Mutations in a minibinder against a bacterial UPF0102 protein

The target is the bacterial UPF0102 protein ACD_65C00206G0001.

Target sequence: MQNHGEKIAEKYLISLGYRILERNFRYKNWGEIDLICRYKNEFVFVEVRERNNLNFGRPEESVGREKFRKIARVARIYLSRNATDCDFRFEVVSIFNGKVYNLDTS

Starting binder sequence: QPERVTLDEVAAALEQMLARYRDDRDFQAYLRNRRFRMRAAETGESFTISFDADGEMSLSGESDTVSLELAEVAVEVLNDLARRFQ

The predicted pose of the binder on its target:
Amino acid sequence: MQNHGEKIAEKYLISLGYRILERNFRYKNWGEIDLICRYKNEFVFVEVRERNNLNFGRPEESVGREKFRKIARVARIYLSRNATDCDFRFEVVSIFNGKVYNLDTS
Amino acid sequence: QPERVTLDEVAAALEQMLARYRDDRDFQAYLRNRRFRMRAAETGESFTISFDADGEMSLSGESDTVSLELAEVAVEVLNDLARRFQ
Repeated sequence: MQNHGEKIAEKYLISLGYRILERNFRYKNWGEIDLICRYKNEFVFVEVRERNNLNFGRPEESVGREKFRKIARVARIYLSRNATDCDFRFEVVSIFNGKVYNLDTS
Repeated sequence: QPERVTLDEVAAALEQMLARYRDDRDFQAYLRNRRFRMRAAETGESFTISFDADGEMSLSGESDTVSLELAEVAVEVLNDLARRFQ
């Protein structure tokens, strides 16, 4: 089930030509990846943040186990099941007051 | 009316945030020789955060200033990446 920021990020990424493969992919209690996409010849693992949501979550409940979970570890599980020879990268999409910002690597 | 900050001010804020990860060998190795482009989708404004082979950071952009909001988002998203890159 996607939150508001994830829906905005998805619409943005689709407008850039990304194809959405998975939403909220989880593996056991290792963590979750908000969006998994395909763009050109790459898998793109996307974290979505919505900045004005500081009072919406309960940060204390997410501590404990999340400090040892890594997006890369969950991404490796996905890749082992779905891909063999594709490059991959990480991307962050940040939503602030409905405006989209992104961080990508090159 | 967006407030603006200099790239030097952004670099200082980034260095302060990144200091908490200086002993994270995996993250430090990840940063070396890597460039991060921070971009505001609506305006097209962007700047780049670059790390050389020694891990030294530099910032570049079309202007020596960027909007405060873009700068704040850059600090937050790079911090979130650092926390999850382990």

Nothing here rests on measurement: every structure and every effect on binding is a computed prediction.

1. What does M38Q+R84M do to the starting binder? Prediction: It is expected to enhance affinity, and this mutant becomes the incumbent, the design that further mutations are made on and compared with. In binder helix 3, position 84 trades a salt bridge with target E47 for packing against E47, I71 and F90, plus a backbone hydrogen bond to A72. In strand 2, Q38 only grazes target Y101 and L103, where methionine rested. The binder shifts, bringing its Y30 onto target F90 and its L78 onto target L103. Added nonpolar contact may explain the gain, though neither mutation is tested alone.

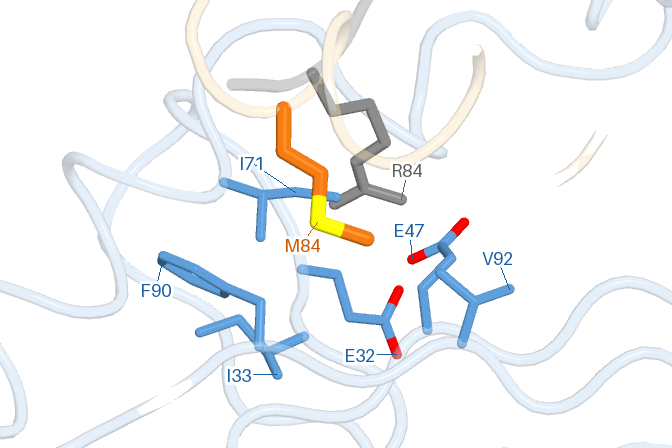
R84M near target E47, I71 and F90, with the old side chain gray, the new one orange and target residues blue. Only one of the repeated predictions is pictured each time, with dashes for its possible hydrogen bonds; the text goes by what most predictions agree on, which may be fewer bonds.

2. How does E76Y+M84R, in helix 3, compare with the incumbent? Prediction: Affinity is expected to fall, so the incumbent stays. Y76 lies against target R51 and F96 but cannot keep the salt bridge to R51. R84 pairs with target E47 again, while leaving I71 and F90 and approaching the like charge of R49. The binder moves, and its Y30 and L78 lose their contacts.

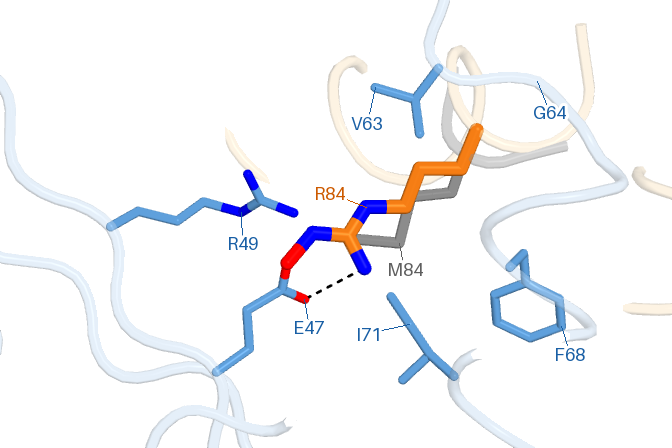
M84R near target E47, R49 and F68, with the old binder laid onto the new pose.

3. What follows from Y30E+R35S+F36I+R37K? Prediction: The set is expected to reduce affinity and is dropped. The three strand 2 positions keep their contacts with target S106, L103 and D104. In helix 2, however, E30 loses both the packing and the hydrogen bond that tyrosine made with target F90. That is a plausible cause, since a carboxylate is a poor partner for an aromatic ring.

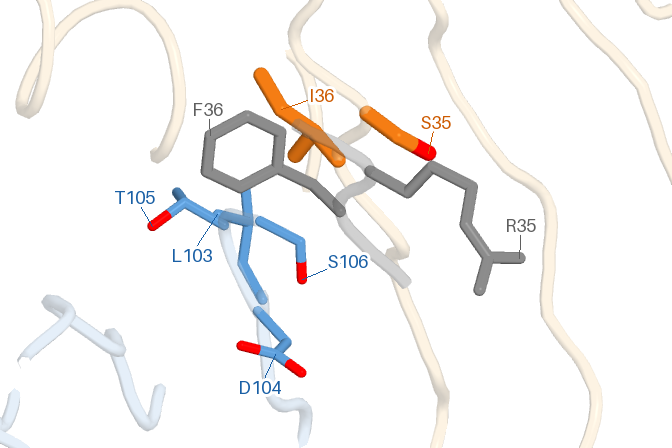
R35S and F36I beside target residues L103 to S106.

4. How does R37Y+Q38I+L81A+F85T fare? Prediction: A large reduction in affinity is expected, and the incumbent stands. This mutant cannot be placed reliably on the target, so its contacts are unknown. In the incumbent, helix 3 residues L81 and F85 both lean on target F90. Shortening them may strip away hydrophobic cover, but the two strand 2 mutations could also contribute.

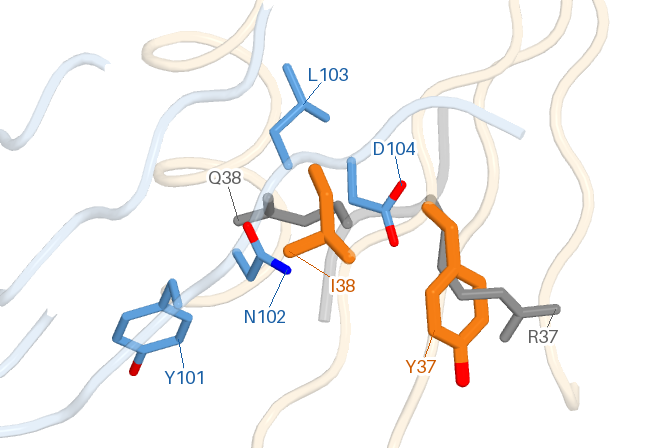
R37Y and Q38I near target residues Y101 to D104, with the mutant laid onto the earlier design's pose.

5. What is the effect of F36N+E76F? Prediction: This pair is expected to reduce affinity sharply and is discarded. On strand 2, the small, polar N36 only brushes target L103, which the phenylalanine covered. F76 meets target R51 and F96 but has no charge for a salt bridge. The binder also shifts, pulling its Y30 off target F90 and its L78 off target L103.

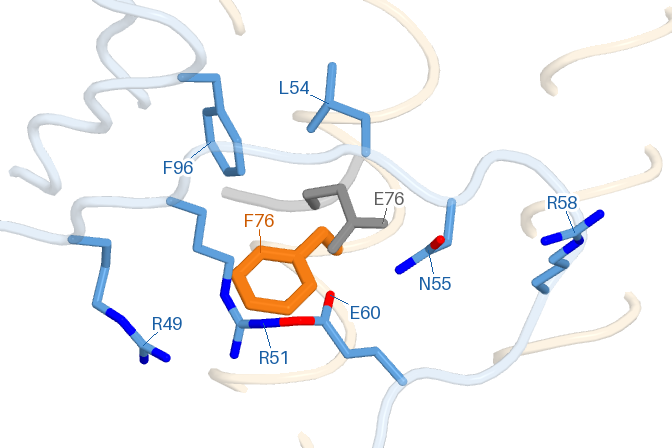
E76F among target R49, R51, L54 and F96.

6. What happens with V77F+D80S in helix 3? Prediction: Lower affinity is expected, so neither mutation is kept. F77 touches the same target residues as valine, V92 and L103, gaining no partner for its extra bulk. S80 offers a hydrogen bond to target R49 where aspartate formed salt bridges with R49 and R51. A neutral side chain probably suits this basic patch less well.

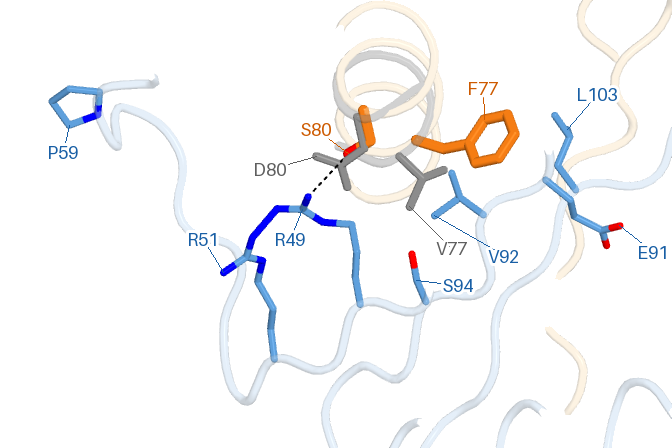
V77F and D80S near target R49, R51, V92 and L103.

7. How does the binder respond to R35K+E69Y+E72N+E76L? Prediction: The combination is expected to reduce affinity, leaving the incumbent in place. In helix 3, position 69 gives up its salt bridge to target K99 and hydrogen bond to Y101, and position 76 its salt bridge to target R51. New contacts with target L54 and F56 apparently do not compensate. Binder K35 retains the backbone bond to target S106.

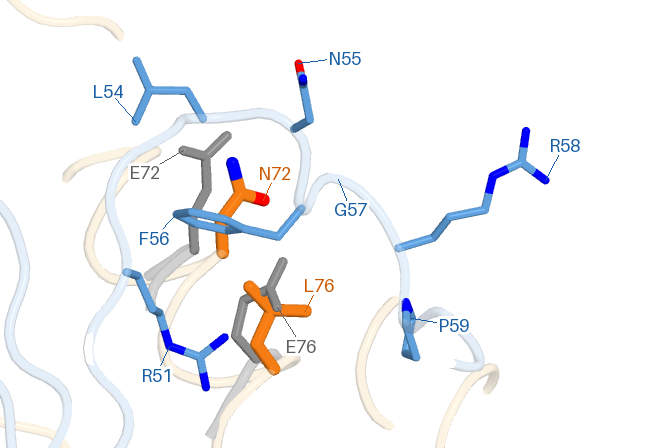
E76L and E72N near target R51, L54 and F56.

8. What does R35K+R39Y do in strand 2? Prediction: Affinity is expected to drop, and the mutant is set aside. Y39 keeps the backbone bond to target N102 and reaches Y12, but forfeits arginine's salt bridge to D104. Binder K35 loses its backbone bond to target S106. The same lysine keeps that bond in mutant 7, so this loss seems to depend on context.

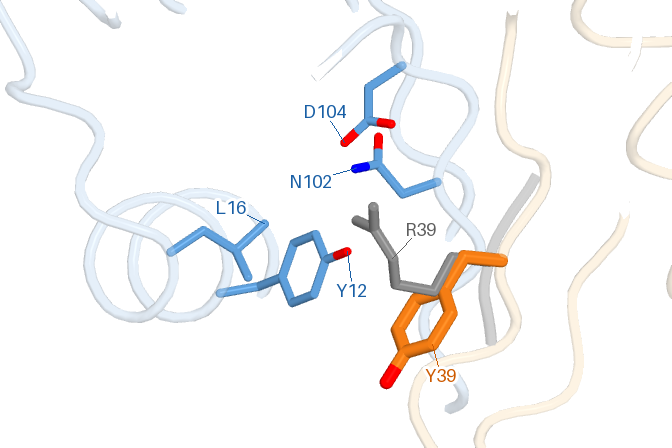
R39Y near target Y12, N102 and D104.

9. What comes of L70A+E76A in helix 3? Prediction: The pair is expected to reduce affinity and is not adopted. A70 scarcely reaches target Y101, on which leucine rested, and A76 loses the salt bridge to target R51. Binder A13, A71 and E72 settle against target F56, seemingly too little to offset those losses.

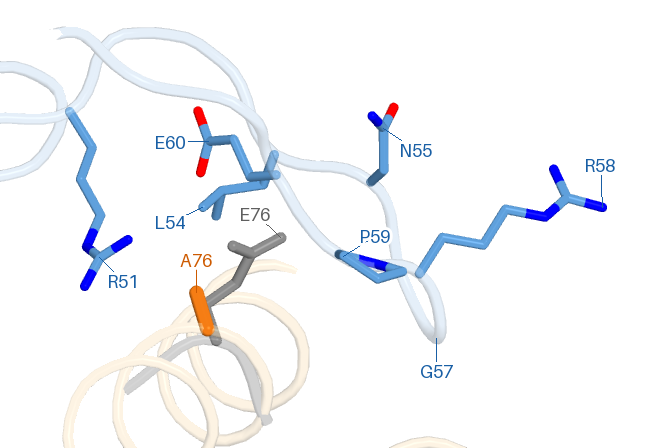
E76A near target R51, L54 and N55.

10. What comes of L70A+V77S in the same helix? Prediction: The pair is expected to enhance affinity greatly, and it becomes the incumbent. S77 preserves valine's contacts with target V92 and L103 and adds a hydrogen bond to S94. Here binder A70 stays against target Y101. Giving the target's hydroxyl a polar partner is a plausible source of the gain, although V77S is never tested alone.

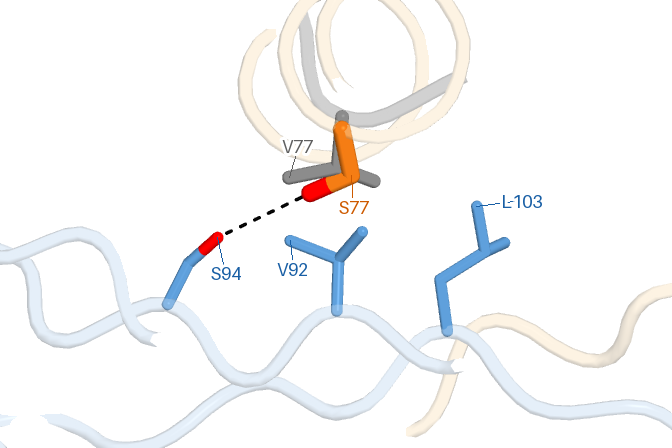
V77S beside target V92, S94 and L103.

11. How does E69R+Q86F compare with this incumbent? Prediction: Reduced affinity is expected, and the incumbent holds. Arginine at binder position 69 still touches target F96 but loses the salt bridge to K99 and the hydrogen bond to Y101. Reversing the charge beside a lysine probably costs more than the binder's terminal F86 gains by contacting target R69.

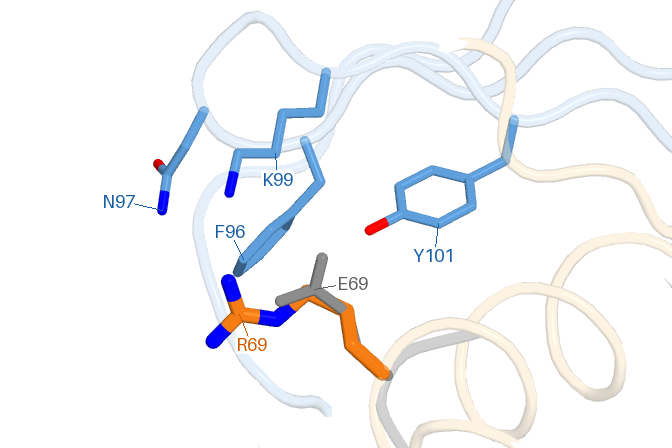
E69R near target F96, K99 and Y101.

12. What is the result of Y30K+R35L? Prediction: These mutations are expected to reduce affinity and are left behind. L35 maintains the backbone bond to target S106, whereas K30 loses hold of target F90, and binder M84 loses its backbone bond to target A72. Together with mutant 3, this suggests that neither charge can stand in for tyrosine's ring and hydroxyl.

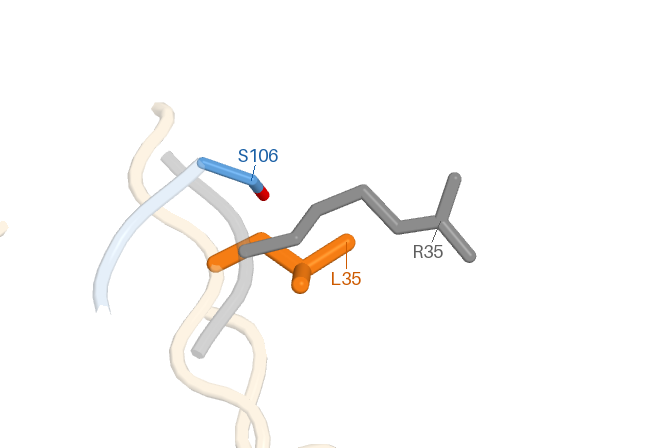
R35L beside target S106.

13. What does M17S+R83F do? Prediction: Affinity is expected to stay about the same, so the incumbent is retained. In helix 1, position 17 loses only a glancing contact with target G57. In helix 3, F83 removes a like charge near target R65 and extends its contacts to target E66 and R69. That looks favorable, and the contacts do not explain the absence of a gain.

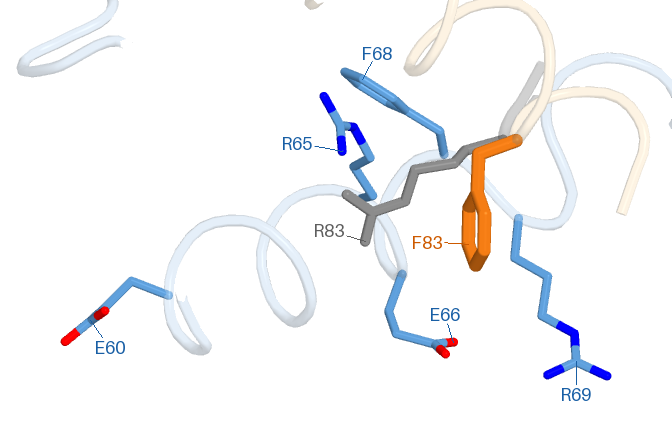
R83F near target R65, E66, F68 and R69.

14. How does R37N+E72L+L81Q+Q86N fare? Prediction: It is expected to reduce affinity substantially and is rejected. N37 adds hydrogen bonds to target D104 and S106, and N86 changes little. However, L72 lets go of target L54, and Q81 puts a polar amide against target F90. Binder D80 also loses its salt bridge to target R51, and binder M84 its backbone bond to target A72. A poorer fit along helix 3 may be responsible, but no single mutation can be blamed.

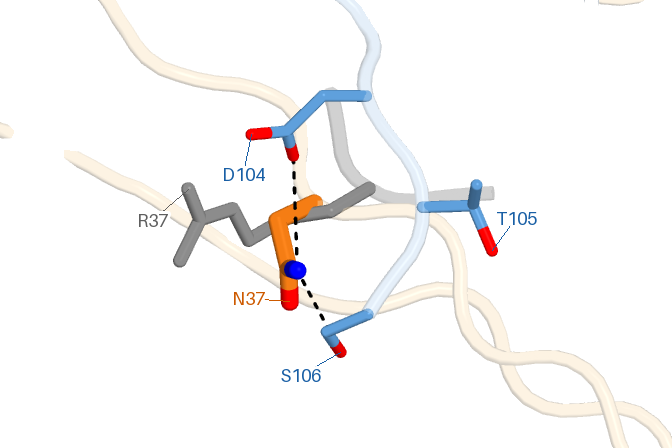
R37N beside target D104, T105 and S106.

15. What follows from Y30V+E69L+E72M+M84F? Prediction: A reduction in affinity is expected, and the incumbent remains. M72 and F84 keep their predecessors' side-chain contacts, although F84 lacks the backbone bonds to target I71 and A72. V30 no longer reaches target F90, and L69 loses target K99 and Y101. Hydrophobic character alone seems insufficient at binder positions 30 and 69.

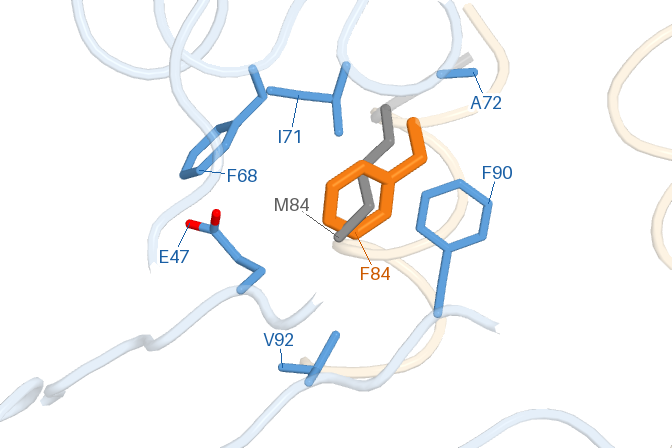
M84F among target E47, I71 and F90.

16. What happens with F36M+R37Y? Prediction: Little change in affinity is expected, and the pair is not carried forward. M36 still covers target L103 and also meets T105, while Y37 keeps the backbone bond to target D104. The strand probably tolerates this pair because both its backbone pairing and its nonpolar contact survive.

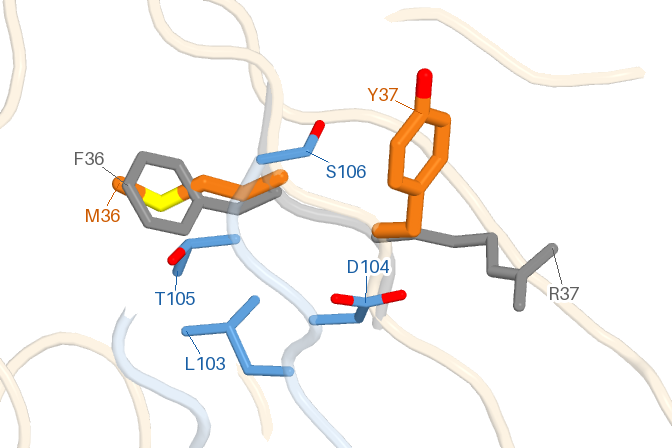
R37Y and F36M beside target residues L103 to S106.

17. What is the effect of D24A+L68A+V73I+E76A? Prediction: This mutant is expected to enhance affinity and takes over as incumbent. Binder positions 24 and 68 have little or no contact to lose. The larger I73 adds target R51 and F96 to valine's contacts with L54 and Y101. A76 gives up a hydrogen bond to the backbone of target N55, while binder S77 gains one to target R51. Unlike in mutant 9, the glutamate being replaced has no salt bridge, which may make it easier to spare. The individual contributions remain unresolved.

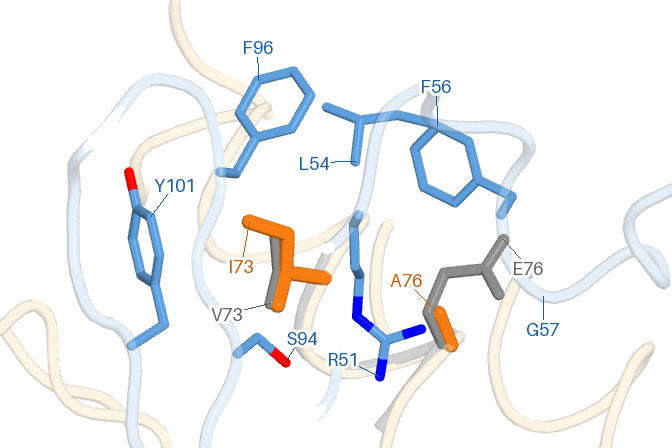
V73I and E76A near target R51, L54, F96 and Y101.

18. How does the binder respond to A40L+V75T? Prediction: Affinity is expected to be essentially unchanged, so the incumbent stays. On strand 2, L40 keeps its contact with target Y101 and adds K99. On helix 3, T75 loses valine's contact with target F56. The two effects may cancel, or both may be small.

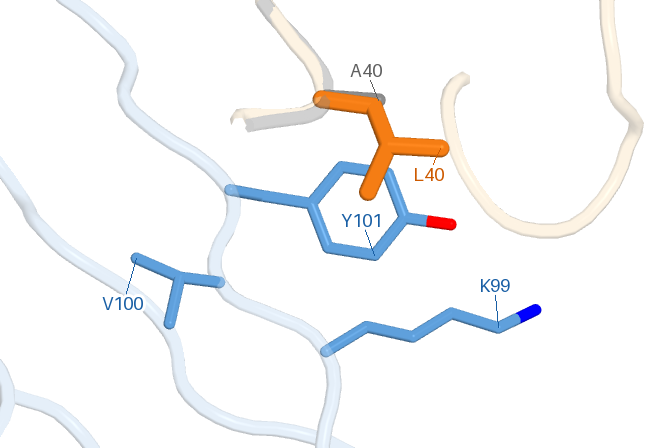
A40L near target K99, V100 and Y101.

The best design overall is mutant 17, which carries D24A+M38Q+L68A+L70A+V73I+E76A+V77S+R84M, accumulated through mutants 1, 10 and 17. It is expected to enhance affinity greatly over the starting binder, and its interface is modelled with confidence.

Final binder sequence: QPERVTLDEVAAALEQMLARYRDARDFQAYLRNRRFRQRAAETGESFTISFDADGEMSLSGESDTVSAEAAEIAVASLNDLARMFQ

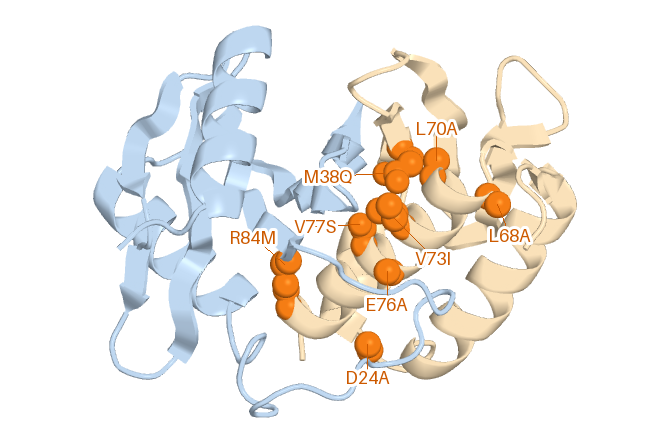
The whole final complex, with the target pale blue, the binder pale orange and side chains that differ from the start as orange spheres.

What does this target want from a binder? The predictions favor a strand paired with the target's C-terminal segment and a helix laid across the neighboring surface. Binder positions 35, 37, 39 and 41 make backbone hydrogen bonds to target S106, D104, N102 and V100. The bonds at 35 and 37 survive several different side chains, while position 36 appears to need a hydrophobic one, such as phenylalanine or methionine, over target L103.

Around target F90, I71 and A72, the predictions favor the binder's aromatic and nonpolar group of Y30, L81, M84 and F85, with the tyrosine also supplying a hydrogen bond. Along helix 3, they favor acids at 69, facing target K99 and Y101, and at 80, facing target R49 and R51. Between these, the best combination has alanine at 70, isoleucine at 73 and a small hydrogen-bonding serine at 77, next to target S94.

The predictions argue against replacing binder Y30 with charged or small residues, making position 36 polar, making position 81 small or polar, and exchanging a salt-bridging acid for a neutral or basic residue. These lessons come from combined mutations, and context matters: binder E76 is lost without a predicted net penalty only once it no longer pairs with target R51.